The nanobody covered a patch where two helices, a few short strand segments and a protruding loop meet on its target, an archaeal protein containing a CggR N-terminal DNA binding domain. The patch mixed hydrophobic side chains, exposed backbone and charges of both signs. All structures and binding effects described here were predicted, and none were measured.

Target sequence: MIKGKNYKWKNSITKGIYREIEIIDRHIKVLKEIIVSEPIGIKRLSKNLGLSFYMTRYSLSVLEKKGLIKPSPSGAITTEKTKVFMQEVGEDLDKVIEEIQSIRRDLP

Starting nanobody: QVQLVESGGGLVQVGGSLRLSCVVSGSISSIDDMGWYRQAPGKRREMVADIESDGKTEYAGSVKGRFTISRDNAKKTSYLQMNNVKPEDTGVYYCRLLHAWEYWGQGTQVTVSS

This is the structural model for those sequences.
């Protein structure tokens, strides 16, 4: 499920970066599931994504605080900010990829 | 917007009975799980009873046979019937429900006295 779970990380510096990527990946996966299935609640989100209840709750809290999702009578739904967020995060990730590639090129 | 209000807590004699109620308010059309948790001073909050939307129940071993959870979907209410109460049942009882998020009530004190 989570990328890199079977990979044995060589050092704590690079493992730390991966942990941040895992967190972002989870938030995006939760948001995408809401986009596809809205309105949807925490129980079904946890089941559909194969995420623990605690991880699902944490991601929902982050997404709600950012104004990307809100409650409705039938479950969680996205807001008008979600479209902008998906564009912005994509652009930011493109930049991160460029920076990582630059770092890699400077190594043996 | 979704709020949970517990009621029915208080002082009860050992071996006695008490009924807790949790009323859900706000703009909500369906509820997944409803449940009751409790916390004694200095201890972690623990599950007492849970009831799914289809009526399937689960109980902590320490209360099985003495406590009964039920729900009234039309009234958006859950009930915890506490029978044959013991000193160890003393604590703050919290209502919990699952819908968009996980929601908790403010808690109601139950004190078992001899």
């Amino acid at each position: 499920m989570i990328k890199g779970k079977n990979y044995k990380w060589k050092n704590s510096i690079t493992k730390g970066i991966y942990r941040e990527i895992e967190i972002i990946d989870r938030h995006i996966k939760v948001l995408k599931e809401i986009i596809v299935s809205e309105p949807i609640g925490i129980k079904r989100l946890s089941k559909n994504l194969g995420l623990s209840f605690y991880m699902t709750r944490y991601s929902l809290s982050v997404l709600e605080k950012k104004g990307l999702i809100k409650p409705s009578p039938s479950g969680a739904i996205t807001t008008e900010k979600t479209k902008v967020f998906m564009q912005e995060v994509g652009e930011d990730l493109d930049k991160v990829i460029e920076e990582i590639q630059s770092i890699r090129r400077d190594l043996p | 917007q979704v709020q949970l209000v517990e009621s029915g807590g208080g002082l009860v004699q050992v071996g006695g009975s008490l009924r807790l109620s949790c009323v859900v308010s706000g703009s909500i059309s369906s509820i997944d799980d409803m449940g009751w948790y409790r916390q004694a001073p200095g201890k972690r909050r623990e599950m007492v009873a849970d009831i799914e939307s289809d009526g399937k129940t689960e109980y902590a071993g320490s209360v099985k046979g003495r406590f009964t959870i039920s729900r009234d979907n039309a009234k958006k209410t859950s009930y915890l019937q506490m029978n044959n109460v013991k000193p160890e049942d003393t604590g703050v009882y919290y209502c919990r429900l699952l819908h968009a998020w996980e929601y908790w009530g403010q808690g109601t004190q139950v004190t078992v006295s001899s």

Residues are numbered sequentially along each chain, without an antibody numbering scheme. The binder's CDR1 lay against the target loop carrying P73 and S74, while binder D33 and E52 paired with target K43. CDR3 ran past target I42 and F53 and reached L60, E64 and I69. Each candidate was compared with the parent sequence, the best design up to that point.

## Candidate 1: D33Y and L98N

Binder D33 formed a salt bridge with target K43, and L98 in CDR3 rested against target I42 and F53. Replacing them with tyrosine and asparagine was predicted to impair binding severely. No reliable binding arrangement emerged. The pair removed a complementary charge and put a polar amide on a hydrophobic surface, and either could have been responsible.

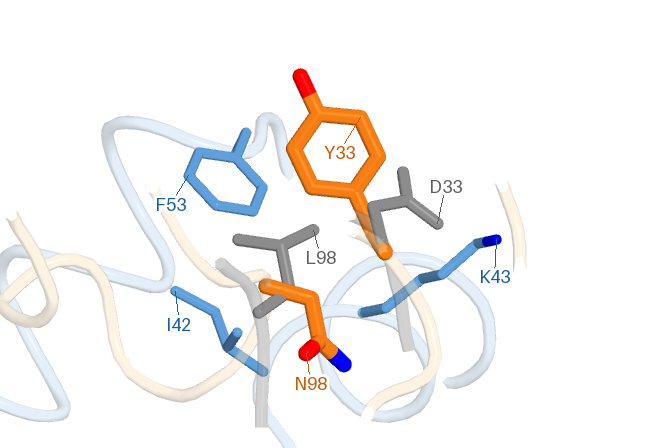
L98N and D33Y overlaid on the parent pose near target I42, K43 and F53, with old side chains gray, new ones orange and target residues blue. The close-ups each come from a single predicted structure, whose polar contacts are dashed; a bond that most other predictions lack is treated as absent in the text.

## Candidate 2: S27I and E102Y

S27 in CDR1 only grazed target S72 and P73, whereas E102 in CDR3 lay against target F53 and formed a salt bridge with R57. This candidate was a far poorer predicted binder, with no dependable placement on the target. Tyrosine cannot supply the negative charge that matched R57, which seems the likelier problem.

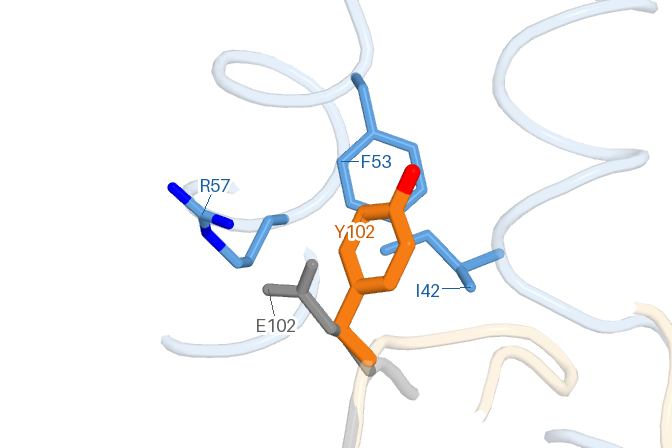
E102Y overlaid on the parent pose beside target I42, F53 and R57.

## Candidate 3: S27N and S29A

Binder S27 sat at the edge of the target loop. S29 lay against target P73 and made hydrogen bonds to its backbone and to S74. Together, the mutations were predicted to improve binding, and this candidate became the parent sequence.

N27 now rested on P73. A29 kept its contact with the proline and the bond between their backbones, while giving up the serine's other hydrogen bonds. Snug contact with the proline ring may have been worth more than exposed hydrogen bonds, which compete with water, though neither mutation was tested alone.

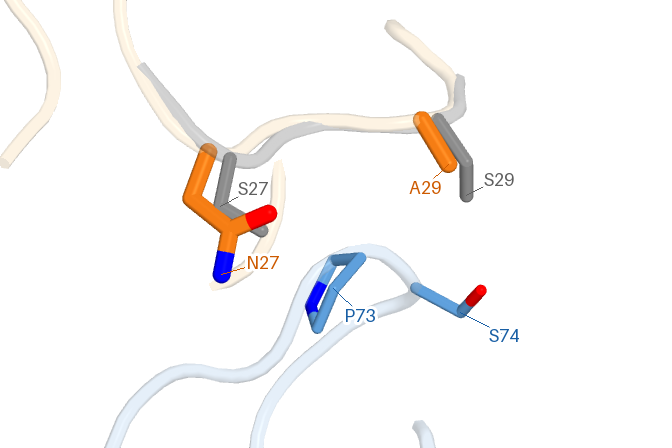
S29A and S27N beside target P73 and S74.

## Candidate 4: S30E and R96S

Both original residues were peripheral, with binder S30 brushing target P73 and R96 brushing target F53. Predicted binding nevertheless fell sharply, and the complex could not be modelled with confidence. Such light contacts do not explain the loss, although R96 might have helped support the shape of CDR3.

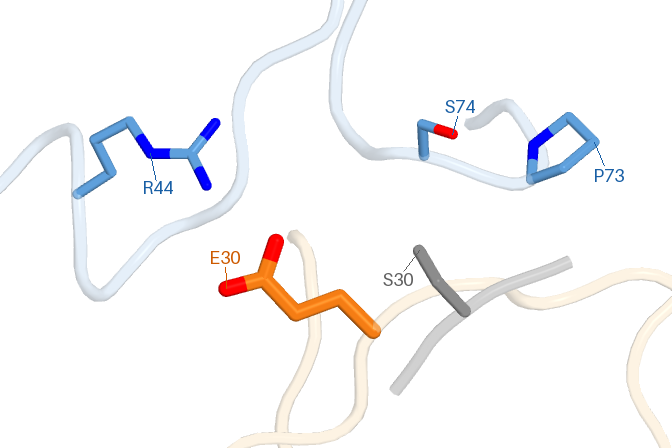
S30E near target R44, P73 and S74.

## Candidate 5: L98T and E102L

Binder L98 and E102 both touched target F53, with L98 also covering I42 and E102 pairing with R57. The result was a much poorer predicted binder whose position remained uncertain. Threonine offers less hydrophobic reach than leucine, and leucine cannot form a salt bridge, so both contacts around F53 probably suffered.

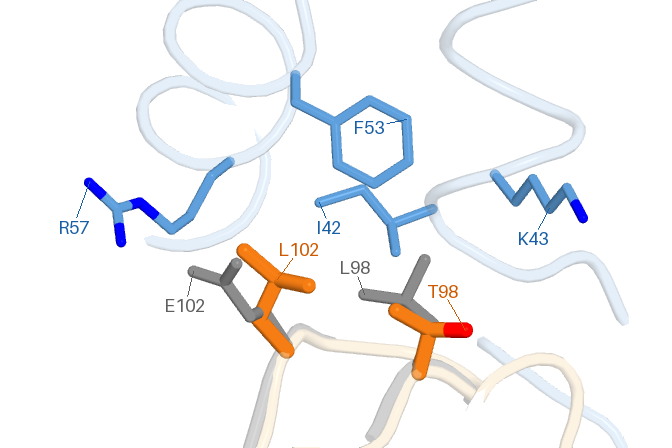
E102L and L98T with target I42, K43, F53 and R57.

## Candidate 6: N27E and I28Y

In CDR1, N27 leaned on target P73 and I28 made only glancing contact with it. These mutations were predicted to impair binding greatly, leaving no convincing model of the complex. A new charge beside the proline or a bulky ring within CDR1 may have disturbed the fit, but the contacts did not settle the cause.

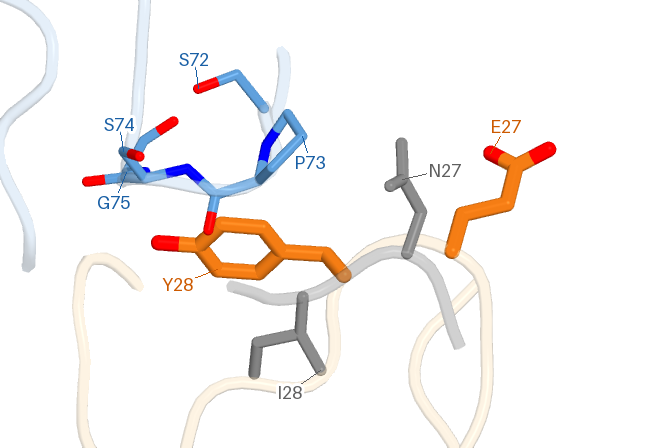
N27E and I28Y overlaid on the parent pose beside target S72, P73, S74 and G75.

## Candidate 7: S30I and E102S

Binder S30 was at the fringe of target P73, while E102 engaged target F53 and R57. A large loss of predicted binding followed, and neither new residue held a consistent contact.

Binder H99 gained contact with target G75, but A29 no longer rested on P73, D33 no longer lay against K43, and A100 lost its backbone bond to target I42. These scattered changes suggest that the whole binder shifted, perhaps because it was no longer tethered to R57.

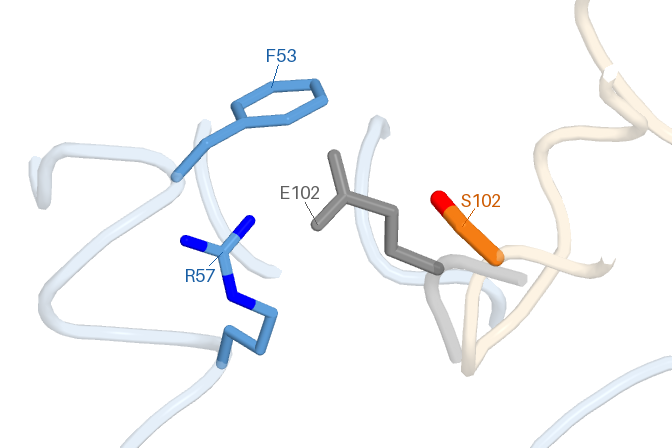
E102S beside target F53 and R57.

## Candidate 8: N27V and W101L

Binder N27 touched target P73. W101 in CDR3 spread across target L60, E64, I69, K70, P71 and A76, and hydrogen-bonded to E64. The candidate was a poorer predicted binder than its parent.

V27 still met P73, although binder A29 stopped resting on it. L101 reached only L60, suggesting that leucine was too small to fill the space occupied by tryptophan.

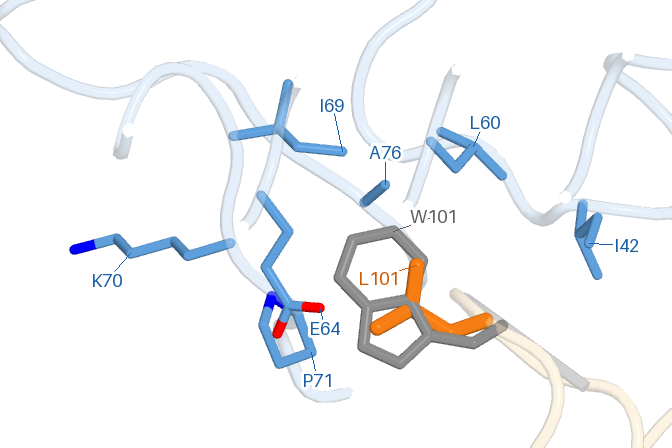
W101L among target I42, L60, E64, I69, K70, P71 and A76.

## Candidate 9: S30R and L98R

Arginines replaced binder S30, which skimmed target P73, and L98, which covered target I42 and F53. This was predicted to impair binding strongly.

R98 still lay against I42 and F53, but binder E102 lost contact with F53, and R30 came close to the like charge of target R44. Repulsion and the cost of placing a charge on a hydrophobic patch are both plausible explanations.

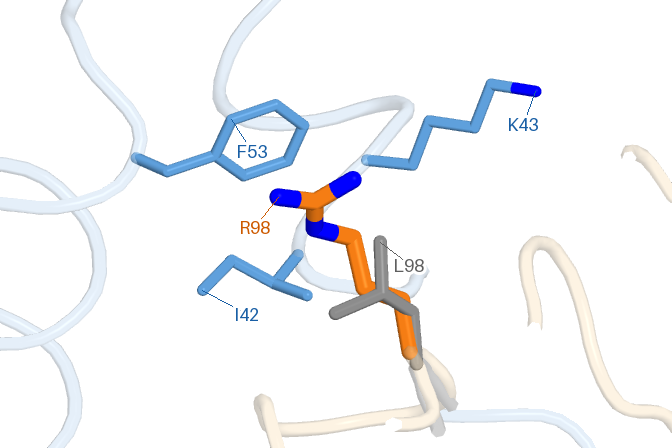
L98R beside target I42, K43 and F53.

## Candidate 10: N27P and Y103H

Binder N27 rested on target P73, and Y103 in CDR3 lightly touched target P71. The pair gave a far poorer predicted binder that could not be placed reliably. Proline restricts the backbone and might have reshaped CDR1, though the small contacts involved leave the cause open.

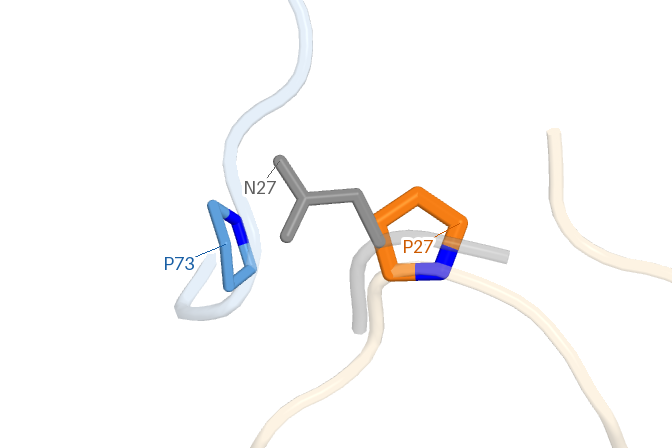
N27P beside target P73.

## Candidate 11: A29T and H99S

Binder A29 sat against target P73. H99 in CDR3 made a backbone bond with target I42, hydrogen-bonded to the backbone of S72 and P73, and lay against S74. Predicted binding was much weaker after these mutations.

T29 restored the kinds of hydrogen bond that S29 had made. S99, however, kept only the backbone bond to I42, and binder A100 lost contact with target A76. Serine was probably too short to hold the loop as histidine had, and the added bonds at position 29 did not compensate.

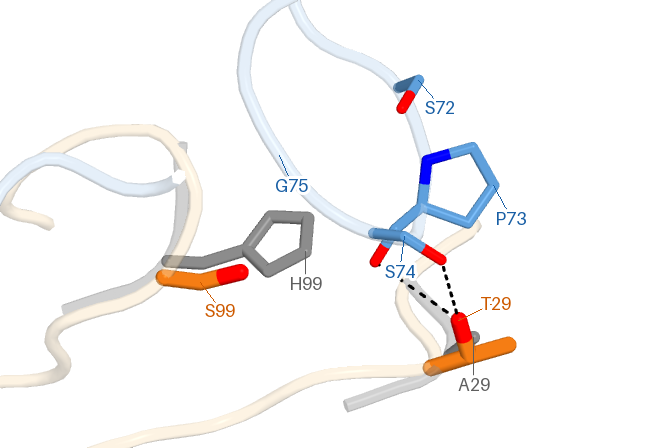
H99S and A29T beside target S72, P73, S74 and G75.

## Candidate 12: N27I and W101L

Here isoleucine replaced binder N27, next to target P73, and leucine again replaced W101, which stretched from target L60 to A76. The combination was predicted to impair binding.

I27 kept the contact with P73, while L101 once more touched only L60. Seeing the same shrunken contact with a different residue at position 27 strengthened the inference that leucine underfilled this site.

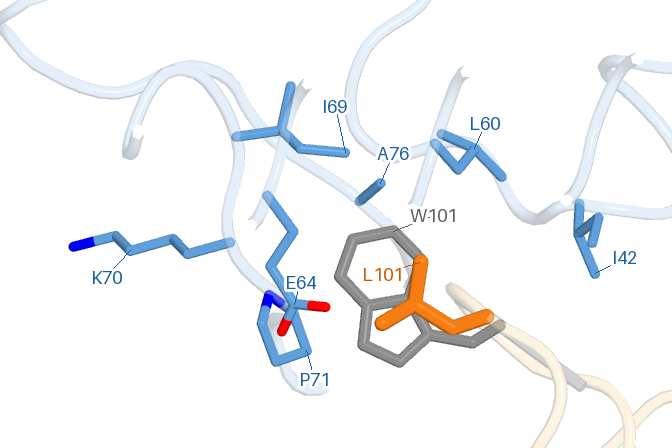
W101L surrounded by target I42, L60, E64, I69, K70, P71 and A76.

## Candidate 13: N27G and H99F

Binder N27 and H99 both met the target loop at P73, the first by side-chain contact and the second by hydrogen bonding. This was a much poorer predicted binder, with no trustworthy bound arrangement. Phenylalanine has a ring but lacks histidine's hydrogen-bonding nitrogens, and glycine has no side chain, so the hold on the loop may have weakened at both points.

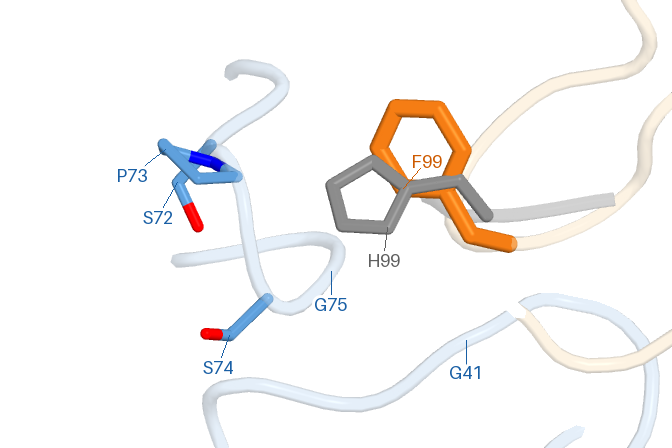
H99F near target G41, S72, P73, S74 and G75.

## Candidate 14: A29V and W101F

Binder A29 touched target P73, while W101 filled the site around target L60, I69 and P71 and hydrogen-bonded to E64. The candidate proved a better predicted binder and became the parent sequence, carrying N27 forward with V29 and F101.

V29 kept the backbone bond and contact with P73 and also reached S74. F101 lay against L60, E64, I69 and P71, but lost the hydrogen bond and the contacts with K70 and A76. A flat aromatic ring apparently spanned this site where leucine could not. The gain could have come from either mutation or both.

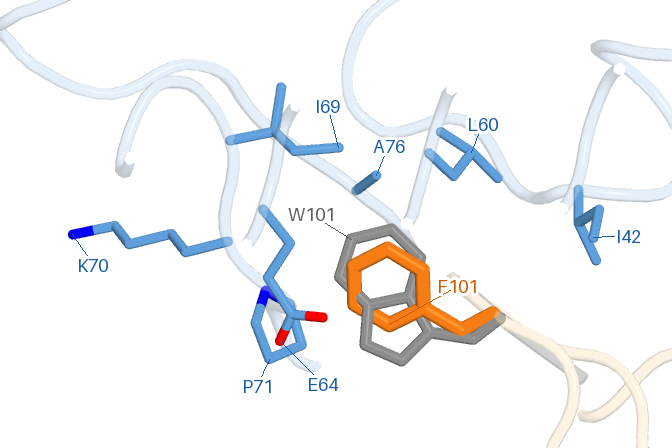
W101F among target I42, L60, E64, I69, K70, P71 and A76.

## Candidate 15: V29M and H99L

In the new parent, V29 lay against target P73 and S74, while H99 touched S74 and hydrogen-bonded to the P73 backbone. Changing both was predicted to impair binding.

M29 lost contact with S74. L99 kept its own contact with S74 and the backbone bond to target I42, but lost the bond to P73. As with serine and phenylalanine, the replacement probably could not reproduce histidine's combination of reach and polarity.

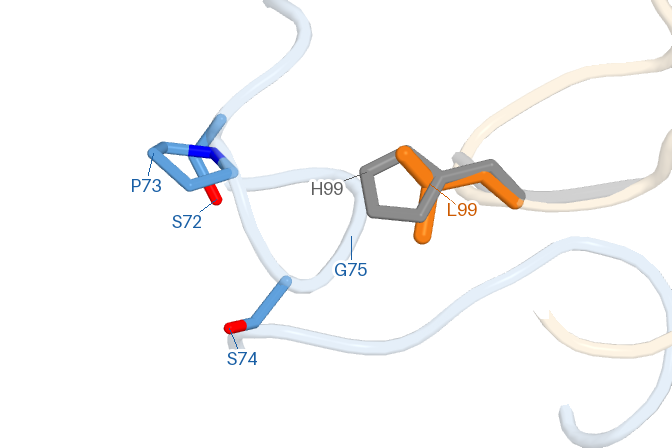
H99L beside target S72, P73, S74 and G75.

## Candidate 16: R96F and A100Y

Binder R96 grazed target F53. A100 in CDR3 made a backbone bond with target I42 and nestled against P71, G75 and A76. Predicted binding dropped steeply.

F96 made no lasting contact, while Y100 reached target I69 and hydrogen-bonded to E64. Binder S30 gained a backbone bond to P73, L98 met K43, and F101 met R57. Meanwhile N27 left P73, V29 left S74, and H99 lost its bond to P73. The large tyrosine may have pushed the binder out of register, so that new contacts came at the expense of better ones.

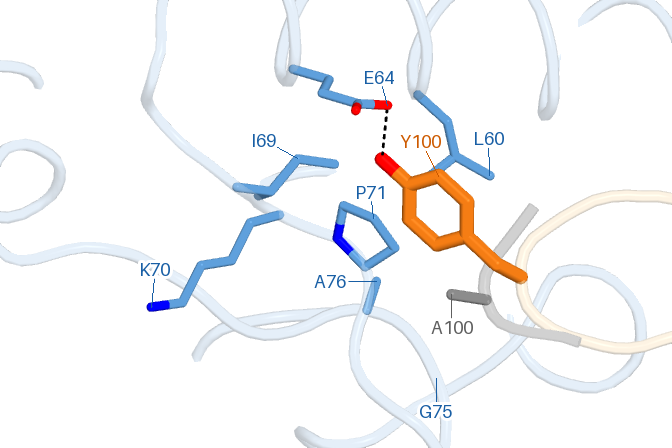
A100Y among target L60, E64, I69, K70, P71, G75 and A76.

## Candidate 17: I28M and L98Q

Binder I28 had little contact with target P73, whereas L98 sat on target I42 and F53. Their replacement made a far poorer predicted binder with no well-defined placement. Glutamine, like asparagine, threonine and arginine before it, brought polarity to a hydrophobic patch, a likely contributor even though position 98 was never changed alone.

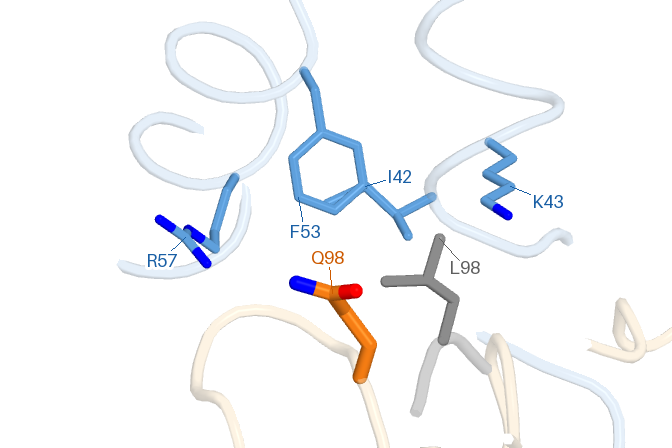
L98Q near target I42, K43, F53 and R57.

## Candidate 18: V29W and E102F

Binder V29 fitted against target P73 and S74, and E102 lay against target F53 and R57, forming a salt bridge with the latter. The aromatic replacements were predicted to impair binding severely, and no credible complex was obtained. Tryptophan may have crowded the loop, while phenylalanine, like every replacement tried for E102, removed the charge facing R57.

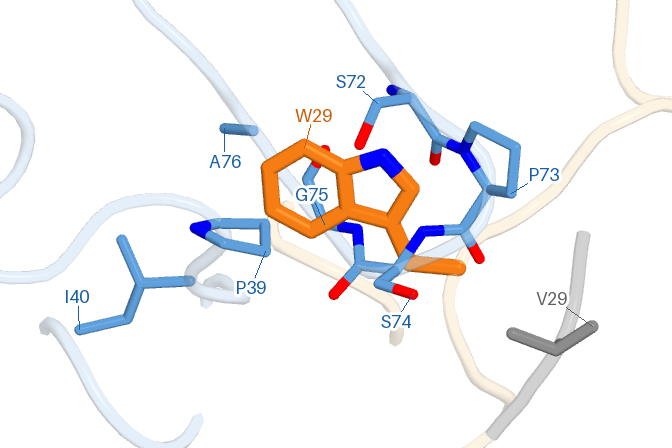
V29W overlaid on the parent pose near target P39, I40 and the stretch from S72 to A76.

## What the target asked of a binder

Candidate 14 was the best design overall, differing from the start by S27N, S29V and W101F. It was a better predicted binder than the starting nanobody, with moderate confidence in its modelled interface.

Final nanobody: QVQLVESGGGLVQVGGSLRLSCVVSGNIVSIDDMGWYRQAPGKRREMVADIESDGKTEYAGSVKGRFTISRDNAKKTSYLQMNNVKPEDTGVYYCRLLHAFEYWGQGTQVTVSS

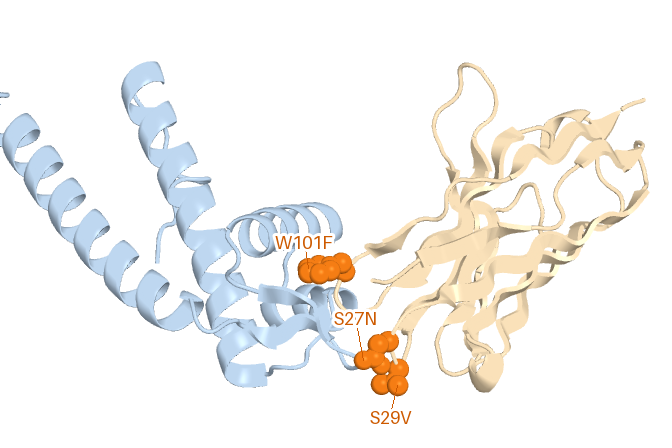
The final complex, with the target pale blue, the binder pale orange and side chains that differ from the start shown as orange spheres.

Because mutations came in pairs, the preferences at individual positions are inferences. The predictions favored an interface carried by binder positions 98 to 102, with backbone bonds from 99 and 100 to target I42. They favored hydrophobic leucine at 98 over target I42 and F53, histidine at 99 to hydrogen-bond to the loop backbone, and a small residue at 100. Position 101 suited an aromatic ring spanning target L60, I69 and P71, and position 102 suited a glutamate facing R57.

Around this core, the predictions favored asparagine at 27 and compact, hydrophobic valine at 29 against the target loop at P73. Binder D33 and E52 remained paired with target K43, although E52 was never varied. The predictions argued against polar residues at 98, losing the charge at 102, leucine at 101, bulky rings at 29 or 100, and a positive charge near target R44.